The target was an Fe2OG dioxygenase domain-containing protein from Pentapetalae.

Target sequence: MLKTSAKEVAELPDLKAVPSNYYVDNHHNYSLPAAIIDTNYDDDSLIPIIDFSLLSSEDPHQHSKAIQDLGRACQHWGFFMLVNHGIEESLMEELIGVTNEFFLMPEEDKWKYKGENVFDPIKYGTSFNYTSNETNFYWRDFLKLTLHPQFHSPDQPNNFREVLRDYCDKSRKVARMLLSGISESLGLEKELMEKSLDLDSGFELLVANYYPACPQPELVLGLPPHSDFGLLTLLIQNDVGGLQIQHNGKWININPITNSILVNTGDHLEIFTNGKYKSVLHRAIVNKEARISIGIANCPAMNAIVSPADSPLIQNERLPPLYVPKEYSEYVEMQQTKPLDGKSCLDQIKINSPPLK

Starting minibinder sequence: DLDFDDIDLDAIDFPGFDVDDLEILKKLYKKFDKDDGSTVYVFSYEMEGPNGELLHVFIYIYDYPDDDIDYDIWIYDKNEDEYI

The two are predicted to dock like this:
Amino acid sequence: MLKTSAKEVAELPDLKAVPSNYYVDNHHNYSLPAAIIDTNYDDDSLIPIIDFSLLSSEDPHQHSKAIQDLGRACQHWGFFMLVNHGIEESLMEELIGVTNEFFLMPEEDKWKYKGENVFDPIKYGTSFNYTSNETNFYWRDFLKLTLHPQFHSPDQPNNFREVLRDYCDKSRKVARMLLSGISESLGLEKELMEKSLDLDSGFELLVANYYPACPQPELVLGLPPHSDFGLLTLLIQNDVGGLQIQHNGKWININPITNSILVNTGDHLEIFTNGKYKSVLHRAIVNKEARISIGIANCPAMNAIVSPADSPLIQNERLPPLYVPKEYSEYVEMQQTKPLDGKSCLDQIKINSPPLK
Amino acid sequence: DLDFDDIDLDAIDFPGFDVDDLEILKKLYKKFDKDDGSTVYVFSYEMEGPNGELLHVFIYIYDYPDDDIDYDIWIYDKNEDEYI
């Protein structure tokens, strides 16, 4: 039996109130009072902007400064806005456009992409892909695509596959350059992550999210607080907004910037760096206007063993591992079989005891 | 160069345990080759003691180019959530 999509609910005749199974109270412990989802804006707390073109600068001073800024962004924010990335604005606009057309297709045409298994390479769904009979619903529809090591795409709408392949190939090059720069910022060799995590066979997952216009946006969530499971996520979006990140105990709105790519650190960058570059909690709120976001998670190869890099590689100091090494596929399976709940998957492999000294 | 056969677990001190009573549940191996010719090996063992104790043993071997080898051994008790 197919679930009613968030788009279908939003289009119901005479809808003035969101169905109660979408209320934020249903996403929280029932013993907690209803909460208005709100953030505090702090003018002194803007996410960093990273100029991608400077990472390949032939001027050693420009290059060194760019690497330092990238490392600071990863360490203190885990989110940054990437500019001068070399991907055509028209290509990003085309991908957002064809993705919007996909979500506006009749439900029966989208239904054929529903999939049956967690690891199916093309999956369309609604709310969250958790099959329990829970009453906790999120105000979003989604399309998940495995892009690498094998490329998968719907046949519809027209040109979707062509536009996606072009963007996917270009975004992978951007992500690889960023990971090389991140390795360098740690005092590591540029190619250490690429070699040790087999990034030529790296897993890439696209998640496209559609958040329909909501009559009561203050009562619902598009996506709950979570961290990403990969190394880096590259996200493009339309101009509506709704992404919030947690920084210094506060939720901060991230406003879209024209011709930029939002980048954030994932759980496996936290593991690889032994906690120096942490993954960051983020969530999606909704608006009275529809939002599209398209994120690509860049990950280790599924069979790669991910271990903290040793402390002499980072701090010229020998520190114990703070995370239990695991095969990446094992982590993904663990994460995909549980409801989204903060950083709970990462916490299961984290070692919380301070080192003996 | 190195692998599990090069690790002598009997030579390691396990405070509060007899190594002969520990059962290896899982082991993993990771190698980091560096441009300066050094190699860092990480050997990771999950072990169970006779009373259901769960240990995680990490052996880091630093193989430097000048035939200089060094190592660290870390033993983590999962039940107590502490290094021992």

All structures and outcomes below were computed, and none was confirmed by experiment.

The first variant changed binder tryptophan 74 to glutamate, replacing a ring that lay against the target's loop residues Leu319, Pro320 and Pro321. It was predicted to lose much of the starting affinity. No reliable binding arrangement emerged, probably because a charged carboxylate was a poor substitute for a broad ring on this nonpolar surface. The starting design remained the parent sequence, the best so far and the basis for further mutation.

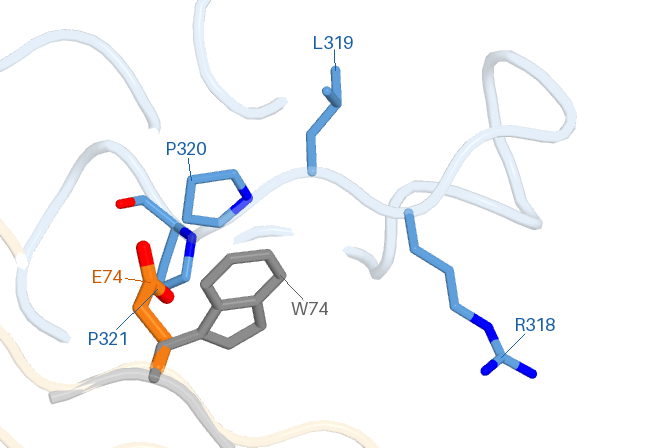
Tryptophan 74 (gray) to glutamate (orange), overlaid on the earlier pose beside target Arg318, Leu319, Pro320 and Pro321 (blue). Dashes in these pictures mark polar contacts in a single prediction; the text counts only contacts that most of the models share.

Binder lysine 34 to asparagine was paired with valine 40 to arginine. Lys34 had touched target Leu313, and Val40 target Asp310. The computed verdict was greatly reduced binding, and the pair was dropped. The binder could not be placed with confidence. Arginine may have been too bulky despite a charge complementary to Asp310, but the two effects were not separated.

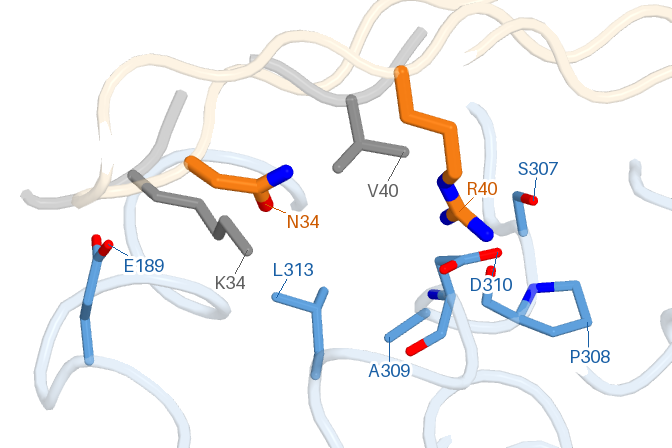
Valine 40 to arginine and lysine 34 to asparagine, overlaid on the earlier pose near target Glu189, Asp310 and Leu313.

The next variant combined leucine 28 to serine with glutamate 82 to isoleucine. Leu28, on the binder's first strand, had rested on target Ile305 and Pro325, whereas Glu82 only grazed target Ser353. Following these mutations, predicted binding was reduced, and neither was kept. Neither new residue held a lasting contact, and the binder shifted, its Lys30 trading a hydrogen bond to the target's Ser196 backbone for a salt bridge to Asp310. Loss of leucine's nonpolar packing was a plausible but unisolated cause.

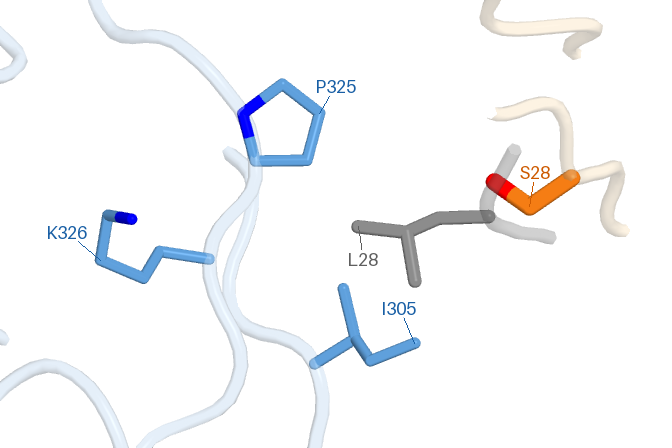
Leucine 28 to serine, with target Ile305, Pro325 and Lys326.

Isoleucine 69 to leucine altered a binder loop residue with no persistent target contact. In silico, affinity improved, and this variant became the parent sequence. Leu69 also stayed clear of the target. Elsewhere, binder Asp33 gained a backbone hydrogen bond to target Lys195, while binder Tyr64 lost its hydrogen bond to target Arg318. The contacts did not clearly explain the gain.

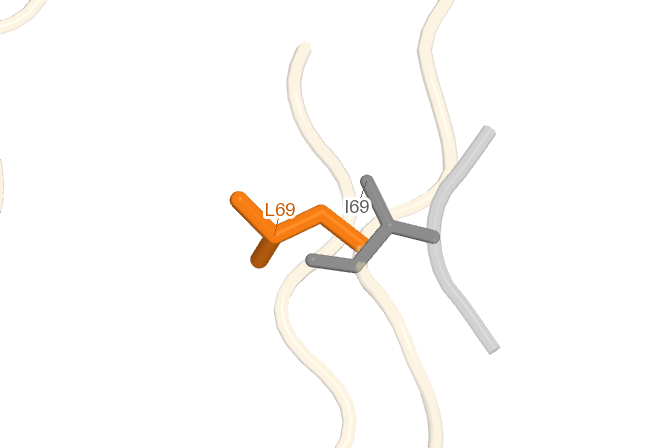
Isoleucine 69 to leucine, with no target residue near enough to draw.

Binder lysine 34 to tyrosine replaced a side chain that now touched target Glu189 and formed a salt bridge with Asp310. The variant was predicted to lose considerable affinity and was set aside. Tyr34 met target Leu188 and Leu313, while binder Lys30 lost its packing against target Ser196 and Ile305. In this background, the ring apparently did not repay the lost interactions.

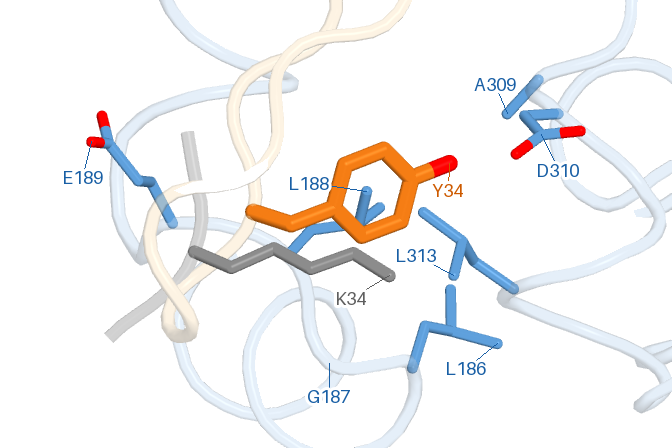
Lysine 34 to tyrosine, with the old binder overlaid on the new pose near target Leu188, Glu189, Asp310 and Leu313.

Aspartate 35 to glutamate came with leucine 54 to histidine. Asp35, in a binder loop, had made a backbone hydrogen bond to target Glu189 and a salt bridge with Lys195, despite the nearby negative charges of Glu189 and Glu191. Binder Leu54 had no regular target partner. The modelled verdict was much weaker binding, so the parent sequence stood. The binder moved, Glu35 only brushed Glu189, and His54 found no stable contact. The longer acid may have fitted poorly, although this pair could not assign the blame.

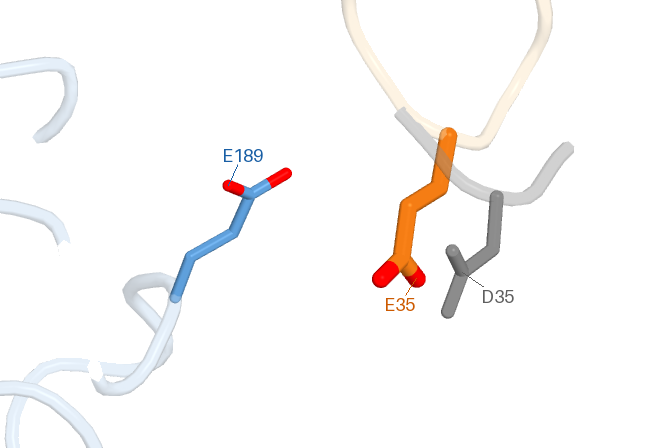
Aspartate 35 to glutamate, with the old binder overlaid on the new pose beside target Glu189.

Another variant joined lysine 26 to methionine with aspartate 35 to glutamate. Binder Lys26 had paired with target Glu330 near the like-charged Lys326, and Asp35 with target Lys195. Following these mutations, computed binding was sharply reduced, and both were discarded. In a shifted pose, Met26 lacked a steady partner and Glu35 lay against target Gly187 and Leu188, near Glu184. Losing either salt bridge could have contributed.

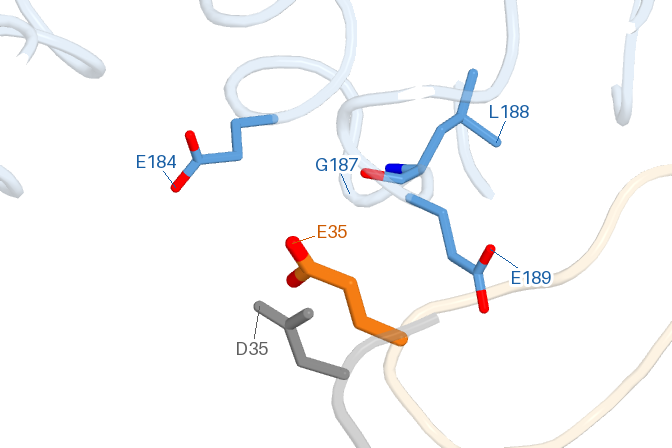
Aspartate 35 to glutamate, with the old binder overlaid on the new pose near target Glu184, Gly187, Leu188 and Glu189.

Binder aspartate 33 to asparagine accompanied aspartate 72 to methionine. Asp33 had made a backbone hydrogen bond to target Lys195, and Asp72, on the fourth strand, a salt bridge to target Arg318. In silico, affinity declined steeply relative to the parent sequence, which was retained. The pose was too uncertain to interpret. Methionine's inability to balance arginine's charge offered one explanation, without excluding an effect of Asn33.

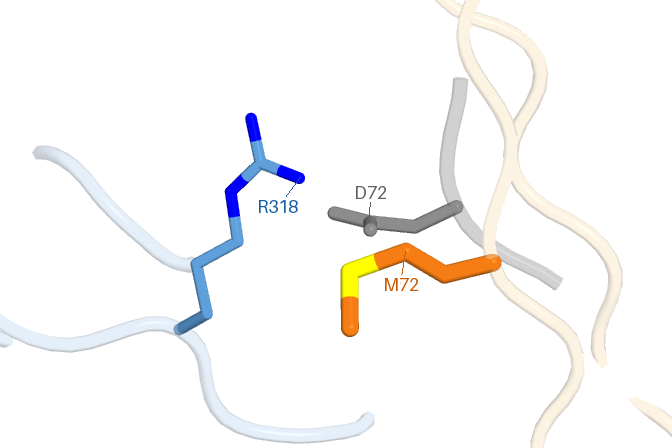
Aspartate 72 to methionine, overlaid on the earlier pose beside target Arg318.

Phenylalanine 58 to glutamine replaced a ring on the binder's third strand that touched target Pro321, Pro325 and Ile351. The variant was predicted to lose affinity and was not adopted. Gln58 still reached the prolines and hydrogen-bonded to the target's Tyr323 backbone, but lost Ile351. The polar bond seemed to be worth less than the nonpolar coverage.

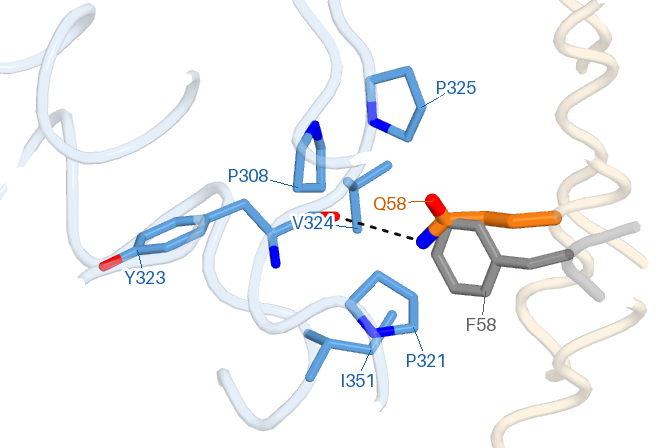
Phenylalanine 58 to glutamine, with target Pro321, Tyr323, Pro325 and Ile351.

Binder phenylalanine 58 to aspartate replaced the same ring on the same patch. The predicted verdict was reduced binding, and Phe58 stayed. Asp58 reached only target Pro321. Together, the two substitutions suggested that this site preferred a large hydrophobic side chain to a polar one, charged or not.

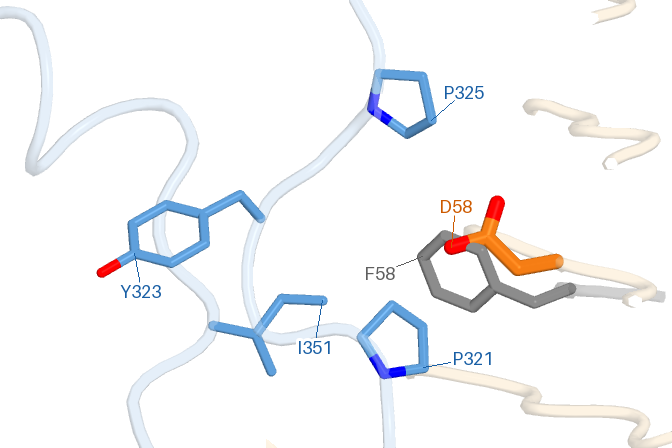
Phenylalanine 58 to aspartate, with target Pro321, Tyr323, Pro325 and Ile351.

Aspartate 35 to glutamate was then made alone, lengthening the binder residue that engaged target Glu189 and Lys195. Following this mutation, modelled binding was greatly reduced, and the parent sequence was kept. Glu35 held no lasting contact, the pose shifted, and binder Lys30 lost its hold on target Ser196. With charge unchanged, geometry was the likely cause. This mutation could by itself have accounted for the losses in both earlier pairs containing it.

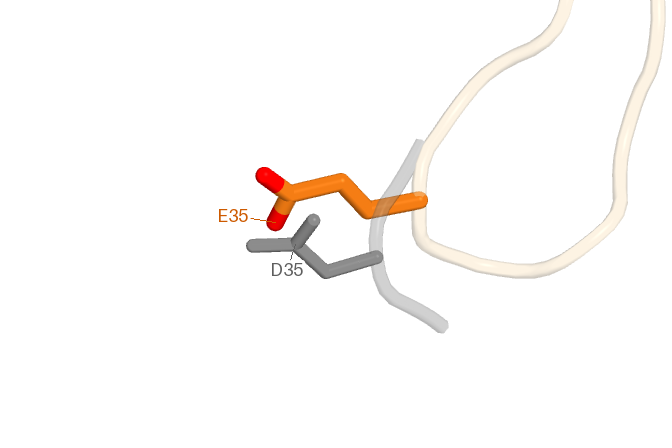
Aspartate 35 to glutamate, with the old binder overlaid on the new pose and no target residue near enough to draw.

Lysine 34 to tyrosine was next combined with tyrosine 83 to tryptophan. Binder Lys34 had engaged target Glu189 and Asp310; Tyr83, on the fifth strand, had touched target Pro320 and hydrogen-bonded to the Pro321 backbone. The variant was predicted to gain affinity and became the parent sequence. Tyr34 lay against target Glu189, Leu192 and Leu313. Trp83 spanned target Pro320, Ile351, Pro354 and Pro355 and hydrogen-bonded to the Ser353 backbone. Because Tyr34 alone had fared poorly, Trp83 made the difference, probably through its broader ring. Whether Tyr34 helped in its presence remained unknown.

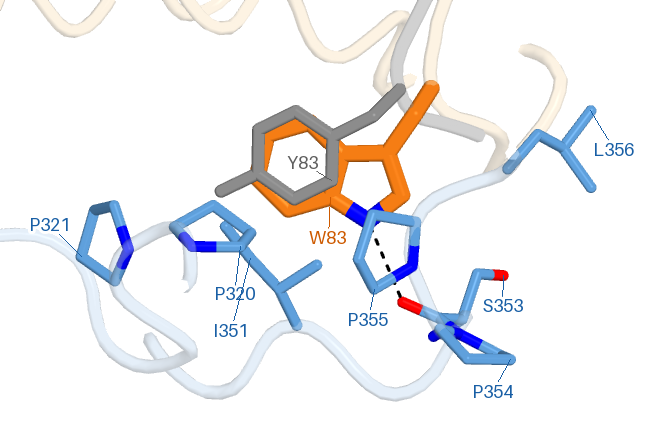
Tyrosine 83 to tryptophan, with target Pro320, Ile351, Ser353, Pro354 and Pro355.

Binder lysine 30 to arginine altered a first-strand residue that hydrogen-bonded to the backbones of target Ser196 and Ile305 and lay against them and Ser307. In silico, affinity fell far below that of the parent sequence, and Lys30 was retained. Arg30 kept the same contacts, although binder Phe32 lost touch with target Ser307. That small change did not explain so large a decline.

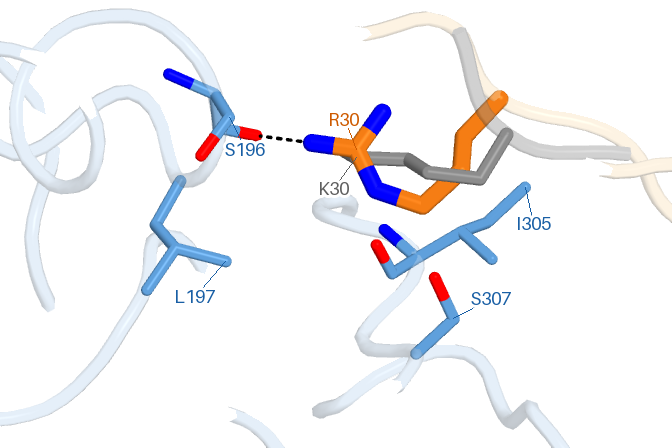
Lysine 30 to arginine, with target Ser196, Leu197, Ile305 and Ser307.

Aspartate 35 to proline changed the binder loop residue bonded to target Glu189 and Lys195. The computed verdict was severely reduced binding, and the mutation was rejected. No dependable pose was found. Proline lacks both a charge and a backbone amide hydrogen and restricts the chain's shape, any of which might have disrupted this loop's fit.

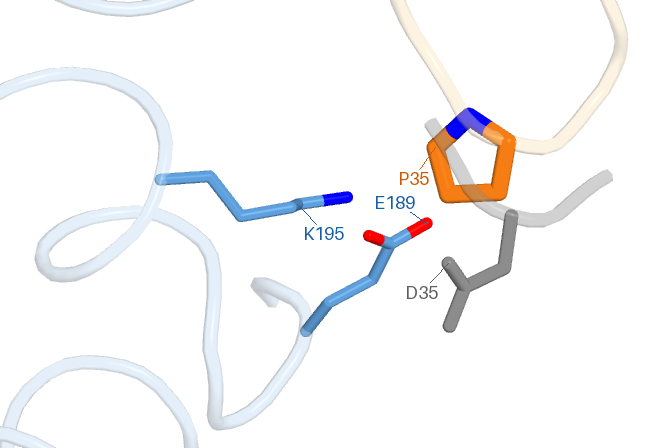
Aspartate 35 to proline, overlaid on the earlier pose beside target Glu189 and Lys195.

The best design carried isoleucine 69 to leucine, lysine 34 to tyrosine and tyrosine 83 to tryptophan, and its predicted binding was far better than that of the start.

Final sequence: DLDFDDIDLDAIDFPGFDVDDLEILKKLYKKFDYDDGSTVYVFSYEMEGPNGELLHVFIYIYDYPDDDLDYDIWIYDKNEDEWI

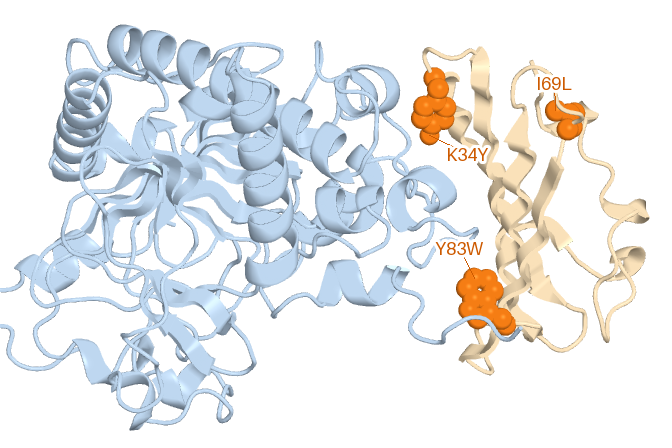
The final complex, with the target pale blue, the binder pale orange and the mutated side chains as orange spheres.

Overall, the predictions favored large nonpolar side chains against the target's proline-rich loops: binder Leu28 on Ile305 and Pro325, Phe58 on Pro321, Pro325 and Ile351, and Trp74 and Trp83 around Pro320 and Pro355. They favored precisely sized polar residues alongside, with binder Lys30 at the target's Ser196 and Ile305 backbones and Asp35 at its Glu189 and Lys195. Paired mutations gave weaker support for keeping the salt bridges from binder Lys26 to target Glu330 and from binder Asp72 to target Arg318. Leucine was preferred at binder position 69 for unclear reasons, and Tyr34 was accepted only with Trp83. The predictions disfavored polar replacements on the nonpolar patches, proline at position 35, and longer side chains at positions 30 and 35 even when charge was conserved.